# Editing a nanobody against a bacterial thioredoxin-like protein

The target is a bacterial protein with a thioredoxin-like fold. The nanobody's site spans a helical surface, neighboring strands and nearby loops, mixing hydrophobic and charged side chains.

Target sequence: MGIVKIFYKDSCPMCPMAKKLKESLIEKDVGVVDFNVETVEGLAEATFYHVKAVPTVLVEDEKENWLGEWRGNVPHIEEVLTLVNGV

Starting nanobody: QVQLVETGGGLVQPGGSLRLSCTASGFTFSDYKMNWVRQAPGKGLEWLSSISGSGDRALYADSVKGRFTISRDNAKNTLYLQMNSLQPDDTAVYFCAKVRRYPTSGNPWYWGQGTQVTVSS

This is the structural model for those sequences.
Amino acid sequence: MGIVKIFYKDSCPMCPMAKKLKESLIEKDVGVVDFNVETVEGLAEATFYHVKAVPTVLVEDEKENWLGEWRGNVPHIEEVLTLVNGV
Amino acid sequence: QVQLVETGGGLVQPGGSLRLSCTASGFTFSDYKMNWVRQAPGKGLEWLSSISGSGDRALYADSVKGRFTISRDNAKNTLYLQMNSLQPDDTAVYFCAKVRRYPTSGNPWYWGQGTQVTVSS
Repeated sequence: MGIVKIFYKDSCPMCPMAKKLKESLIEKDVGVVDFNVETVEGLAEATFYHVKAVPTVLVEDEKENWLGEWRGNVPHIEEVLTLVNGV
Repeated sequence: QVQLVETGGGLVQPGGSLRLSCTASGFTFSDYKMNWVRQAPGKGLEWLSSISGSGDRALYADSVKGRFTISRDNAKNTLYLQMNSLQPDDTAVYFCAKVRRYPTSGNPWYWGQGTQVTVSS
């Protein structure tokens, strides 16, 4: 099963939209992990994936292979579901 | 159940070396990047290094570049941190960590219990 990684920080005007996306994905039983880039966990993850803007949405398969991403913006849920479901 | 167990800490003199190990179980180790983090007494957590699941890509914080080397042995489900040229400000509890596959609120990583490294003459 694929996983959605969402990168954010507390003082981010566009990040409330990413939170709404997270809530909608969870309601559809999609695995989502969010990372506050101001924490040690979020900094480590963001550094590994070269995340330089928030919000960033990253989709990987179960082996951490890249499936798609949106950097500095929030996609529509249908775009994310297409990647998670492996179309 | 995911378990991460750090070993190899101890007391070492300045300029010395230690090799930390993190033994992993409860997940397919080679599928996940792994992280090392430390917490010095009275300080916040500091990310040190990450390594890809295959071991072919490693990243380091500036504070440890050139002194610390992350590696992994996927056949042994073990993550390593080779620490050289240790100084008193490297004194900390060292943790290994990995991402949670099944999300829980506010908790993106599984953590080990940590191993104490003390650098003191």

Residues are numbered sequentially along each chain, not by an antibody scheme, and every edit is in the nanobody, whose binding loops are CDR1, CDR2 and CDR3. All structures and binding effects here are computed predictions, not measurements.

## Round 1: Lys33→Asn

Lys33 in CDR1 forms a salt bridge with target Glu45, rests against Phe48 and Tyr49, and makes a backbone hydrogen bond with Glu64, but lies near the target's like-charged Lys5. Asparagine is predicted to be strongly deleterious, and the starting design stays.

No reliable pose emerges. Asparagine is short and neutral, so losing the salt bridge and packing probably outweighs any relief from repulsion.

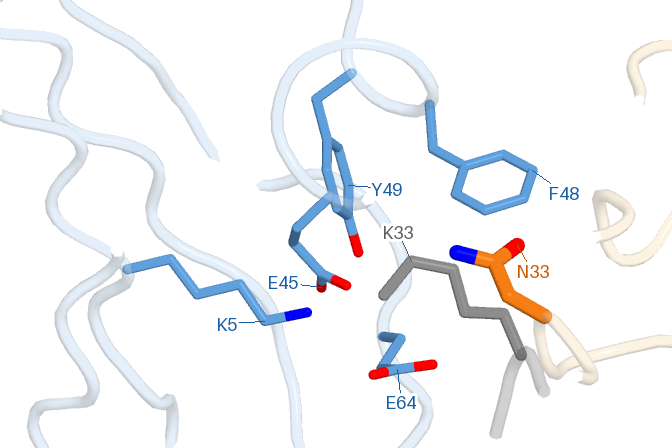
Lys33→Asn, with the old side chain in gray, the new one in orange, and target Lys5, Glu45, Phe48, Tyr49 and Glu64 in blue. Dashes in these pictures mark polar contacts in a single prediction; the description keeps to bonds found in a majority of the models.

## Round 2: Arg57→Lys and Arg101→Tyr

Arg57 in CDR2 hydrogen-bonds to target His50 and the Phe48 backbone, while Arg101 in CDR3 only grazes target Met1, Ile3 and Glu62. The pair is predicted to stabilize the complex, and both edits are carried forward.

Lys57 keeps the backbone bond and lies against target Phe48, giving up His50. Tyr101 packs against target Ile3, Lys5 and Val33 and hydrogen-bonds to Lys5 and Glu64. Fuller coverage of the strands may help, though this round cannot separate the edits.

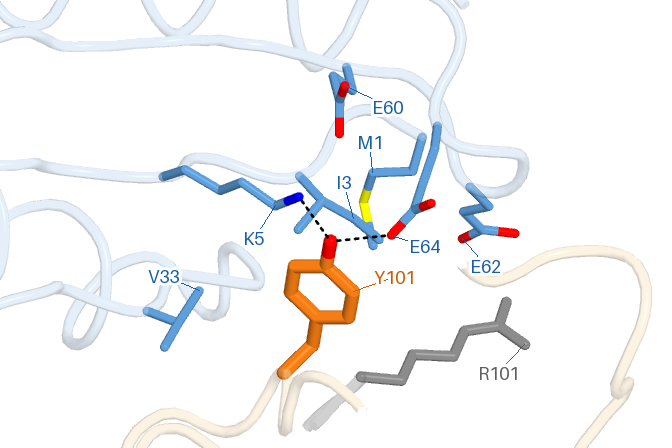
Arg101→Tyr among target residues including Ile3, Lys5, Val33 and Glu64.

## Round 3: Asn107→Ser

Asn107 in CDR3 has no lasting contact with the target. Serine is predicted to be beneficial and joins the best design so far.

Ser107 hydrogen-bonds to target Glu41, and nanobody Tyr102 gains bonds to the backbone of target Gly31 and Val32, although nanobody Tyr101 loses its hydrogen bonds. The small hydroxyl side chain may suit the carboxylate while letting the loop resettle.

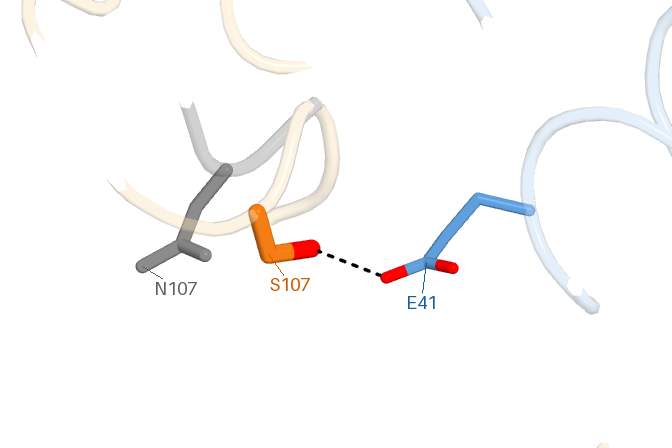
Asn107→Ser beside target Glu41.

## Round 4: Tyr32→Lys and Trp109→Asn

Tyr32 in CDR1 brushes target Glu64. Trp109 in CDR3 lies against target Glu41 and Ala44 and hydrogen-bonds to Glu45. Together the edits are predicted to destabilize the complex greatly, and neither is kept.

The variant cannot be placed with confidence. Removing the broad indole ring from the helical surface is a plausible cause, but Lys32 in the nanobody could also contribute.

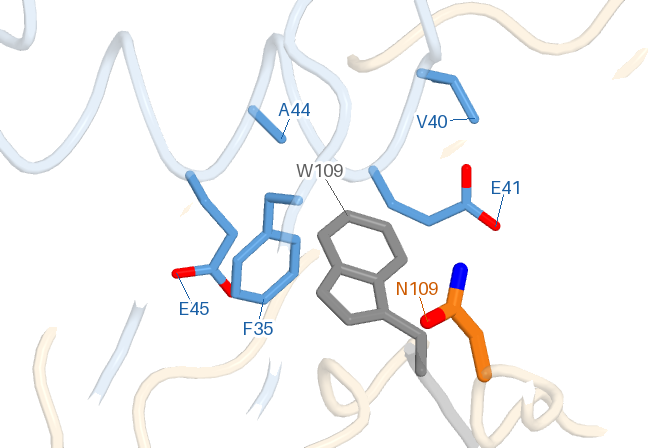
Trp109→Asn, laid onto the earlier design's pose, near target Glu41, Ala44 and Glu45.

## Round 5: Asn35→Leu and Val99→Ile

Asn35 in CDR1 makes no steady contact, and Val99 in CDR3 only skims target Lys5, Val33, Phe35, Glu45 and Glu64. The combination is predicted to be strongly deleterious and is dropped.

Ile99 meets target Phe35, and Leu35 just reaches target Ala44. Elsewhere, nanobody Val37 and Leu59 lose their packing against target Val40 and Thr47, respectively. Added bulk from either edit may shift the nanobody on the helix.

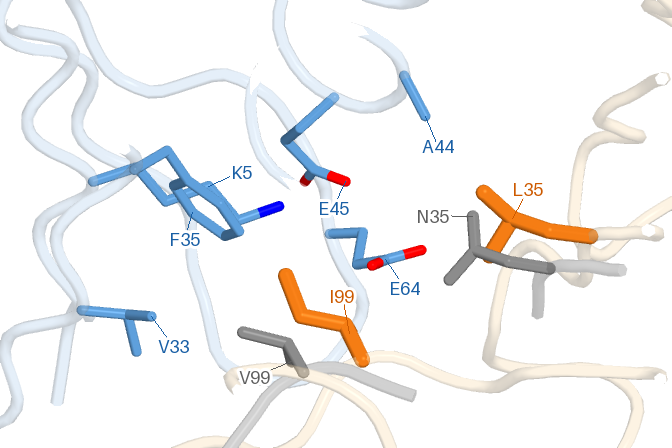
Val99→Ile and Asn35→Leu near target Val33, Phe35, Ala44 and Glu45.

## Round 6: Tyr102→Asn and Pro108→His

In CDR3, Tyr102 lies along target Asp29, Val30 and Gly31, bonding to the backbone at Gly31 and Val32. Pro108 sits against target Phe35 and Glu41. These edits are predicted to destabilize the complex severely and are discarded.

With no trustworthy pose, new contacts cannot be read. The loss of aromatic surface, of proline's compact rigidity, or of both may be responsible.

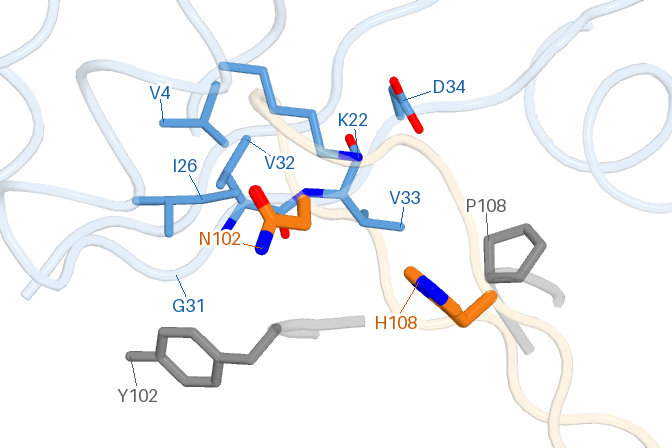
Tyr102→Asn and Pro108→His, laid onto the earlier design's pose, with target Ile26, Gly31, Val32 and Asp34.

## Round 7: Pro108→Tyr

Pro108, nestled against target Phe35 and Glu41, now changes alone. Tyrosine is predicted to be highly deleterious, so proline remains.

Again no dependable pose is found. Both histidine and tyrosine are larger than proline and release its backbone constraint, suggesting that this position needs a compact residue that shapes the loop.

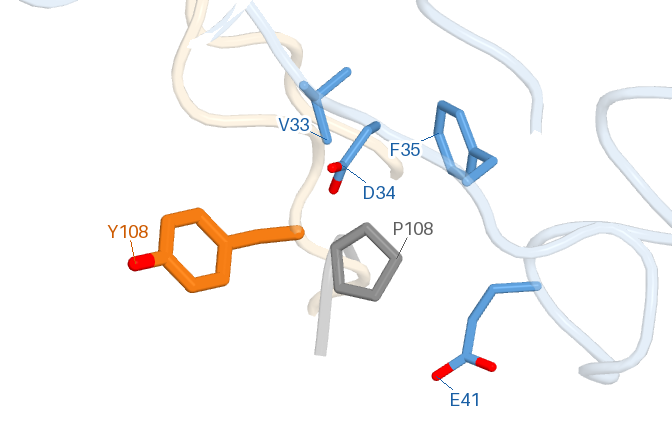
Pro108→Tyr, laid onto the earlier design's pose, near target Val33, Asp34, Phe35 and Glu41.

## Round 8: Tyr32→His

Nanobody Tyr32 has only glancing contact with target Glu64. Histidine is predicted to stabilize the complex and is carried forward.

His32 hydrogen-bonds to that glutamate, and nanobody Val99 regains packing against target Phe35. The smaller ring probably places a hydrogen-bond donor better for the acidic loop residue.

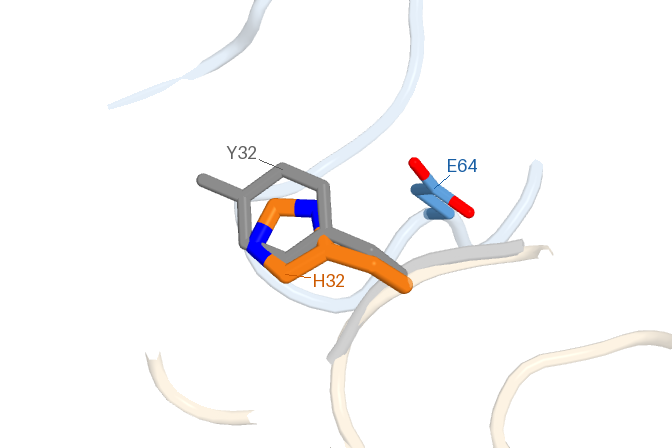
Tyr32→His beside target Glu64.

## Round 9: Tyr101→Arg

Tyr101 covers target Ile3, Lys5 and Val33. Restoring the original arginine is predicted to be deleterious, and the best design so far is unchanged.

Arg101 contacts target Ile3 and Glu62 and bonds to the Glu62 backbone, while nanobody His32 loses its bond to target Glu64. In this setting, the new contacts apparently do not repay that bond and the lost ring packing.

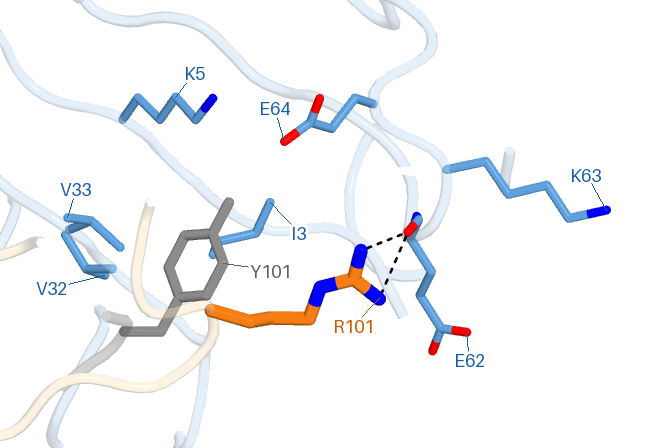
Tyr101→Arg with target Ile3, Lys5, Val33, Glu62 and Glu64.

## Round 10: Val99→Ala

Val99 rests against target Phe35. Trimming it to alanine is predicted to destabilize the complex, and the edit is set aside.

Ala99 hardly reaches target Phe35, and nanobody His32 lets go of target Glu64. Nanobody Pro103 and Trp109 gain contacts with target Ile26 and Glu45, respectively, but these seem insufficient compensation.

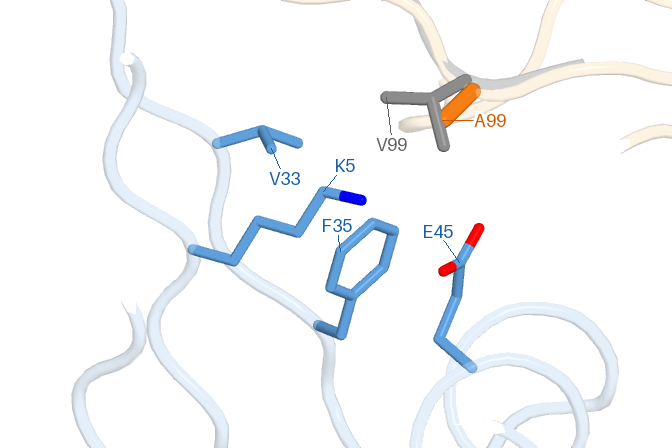
Val99→Ala with target Lys5, Val33, Phe35 and Glu45.

## Round 11: Tyr101→Arg and Tyr102→Leu

Tyr101 lies over target Ile3, Lys5 and Val33, while Tyr102 touches target Val30 and Gly31 and bonds to the Gly31 and Val32 backbone. The pair is predicted to be neutral and is not adopted.

Arg101 makes its round 9 contacts plus a salt bridge to target Glu64, and Leu102 only brushes target Val32 and Val33. The salt bridge may offset the hydrogen bonds lost at nanobody positions 32 and 102.

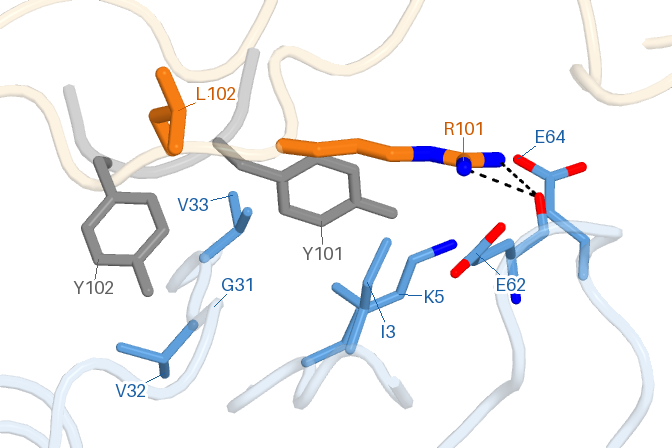
Tyr101→Arg and Tyr102→Leu near target Ile3, Gly31, Val32, Glu62 and Glu64.

## Round 12: Lys57→Arg

Lys57 leans on target Phe48 and bonds to its backbone. Returning to arginine is predicted to leave stability about the same, so lysine stays.

Arg57 keeps both interactions and adds a bond to target His50. Either long, basic side chain appears to serve, which suggests that the gain in round 2 comes mainly from nanobody Tyr101.

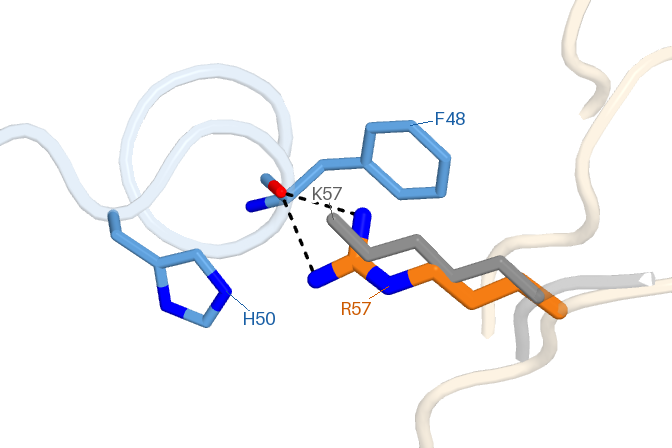
Lys57→Arg beside target Phe48 and His50.

## Round 13: Val99→Ala and Tyr102→Leu

Val99 contacts target Phe35, and Tyr102 follows the target from Val30 to Val32. Changing both is predicted to be deleterious, and neither edit is retained.

Ala99 scarcely meets target Phe35 and Glu45, and Leu102 merely grazes target Val32. The result resembles round 10, so loose packing around the alanine is a likely factor that leucine does not repair.

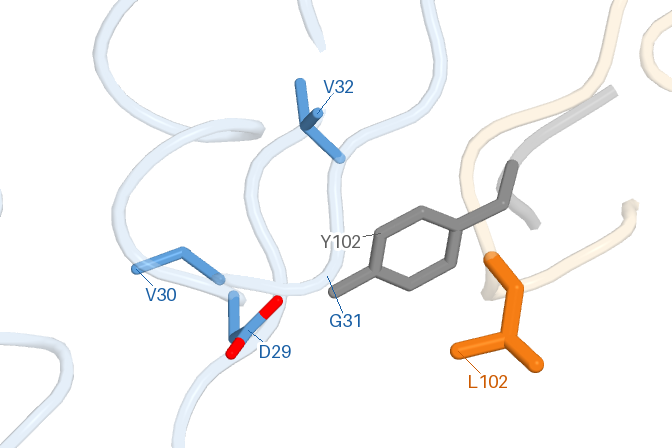
Tyr102→Leu with target Asp29, Val30, Gly31 and Val32.

## Round 14: Lys57→Arg and Tyr102→Leu

Lys57 engages target Phe48, while Tyr102 bonds to the target backbone at Gly31 and Val32. This pairing is predicted to be neutral, leaving the best design so far in place.

Arg57 now only skims target Phe48, but Leu102 packs against target Gly31 and keeps the backbone-to-backbone bond with Val32. Such a bond needs no aromatic ring, which may explain why leucine is tolerated.

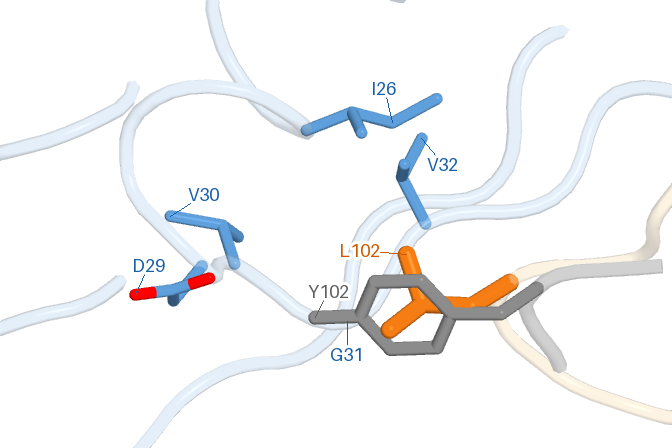
Tyr102→Leu with target Ile26, Asp29, Val30, Gly31 and Val32.

## Round 15: Val99→Ala and Tyr101→Arg

Val99 sits against target Phe35, and Tyr101 against target Ile3, Lys5 and Val33. Although each edit alone is predicted to be deleterious, together they are predicted to be beneficial, and both are carried forward.

Ala99 now packs against target Phe35. Arg101 contacts target Ile3 and Glu62, bonds to the Glu62 backbone, forms a salt bridge with Glu64 and pairs backbone to backbone with Val32. Nanobody Pro103 reaches target Ile26 and nanobody Trp109 engages target Glu45, although the bond from nanobody His32 is lost. The smaller alanine plausibly lets CDR3 settle where arginine can engage both strand and acidic loop.

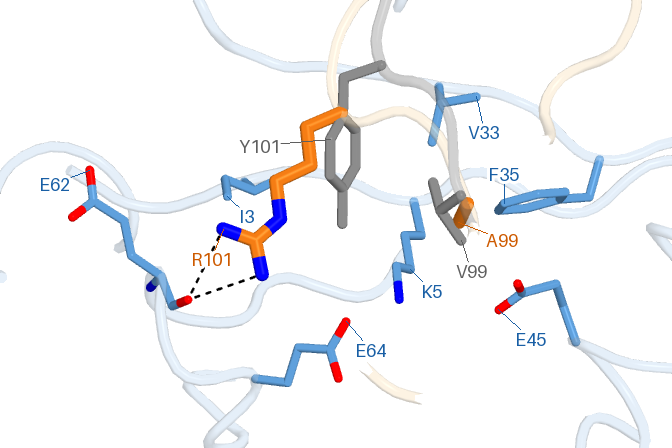
Tyr101→Arg and Val99→Ala with target Ile3, Phe35, Glu45, Glu62 and Glu64.

## Round 16: Trp109→Asn

Trp109 spreads over target Glu41, Ala44 and Glu45 and hydrogen-bonds to Glu45. Asparagine is predicted to destabilize the complex greatly, so tryptophan is retained.

No convincing pose results. Asparagine can donate a hydrogen bond but probably cannot replace the indole's surface, a loss that could also account for round 4.

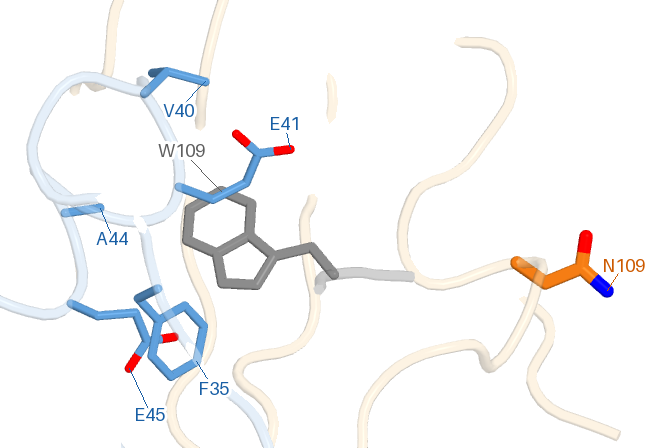
Trp109→Asn, laid onto the earlier design's pose, with target Phe35, Val40, Glu41, Ala44 and Glu45.

## What this target wants from a binder

The overall best design comes from round 15. It carries Tyr32→His, Arg57→Lys, Val99→Ala and Asn107→Ser, with position 101 back at arginine. It is predicted to form a far more favorable complex than the start, with a confidently modelled interface.

Final nanobody: QVQLVETGGGLVQPGGSLRLSCTASGFTFSDHKMNWVRQAPGKGLEWLSSISGSGDKALYADSVKGRFTISRDNAKNTLYLQMNSLQPDDTAVYFCAKARRYPTSGSPWYWGQGTQVTVSS

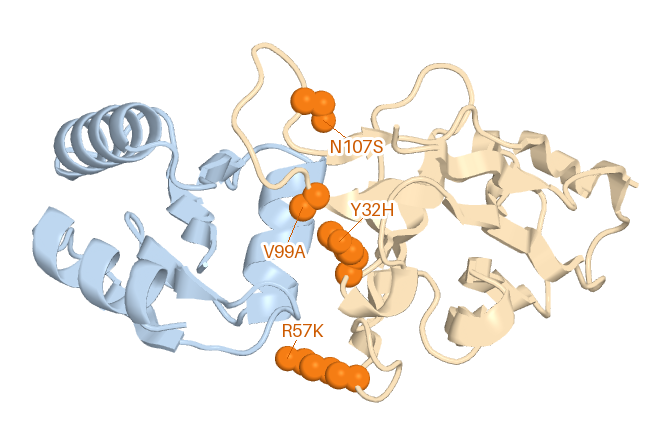
The whole final complex, with the target in pale blue, the nanobody in pale orange and side chains that differ from the start as orange spheres.

On the helical surface, the predictions favor hydrophobic cover from nanobody Val37, Leu45, Trp47, Leu59 and Trp111 over target Val40, Ala44, Thr47 and Phe48. They also favor a long cation at nanobody position 33 and tryptophan at 109, both facing target Glu45, with serine at 107 for target Glu41 and proline at 108 against target Phe35. Nanobody position 57 accepts lysine or arginine.

Along the strands and loops, they favor backbone pairing with target Val32 and a partner for target Glu64, best supplied by nanobody Arg101 together with Ala99. With valine at nanobody position 99, tyrosine at 101 does as well as arginine or better, so these positions should be judged together. Histidine is preferred to tyrosine at 32, though its hydrogen bond does not persist, and leucine at 102 brings no evident gain.

The predictions argue against shortening nanobody Lys33 or Trp109 to asparagine, replacing Pro108 with a bulky aromatic residue, and adding hydrophobic bulk at nanobody positions 35 and 99 together.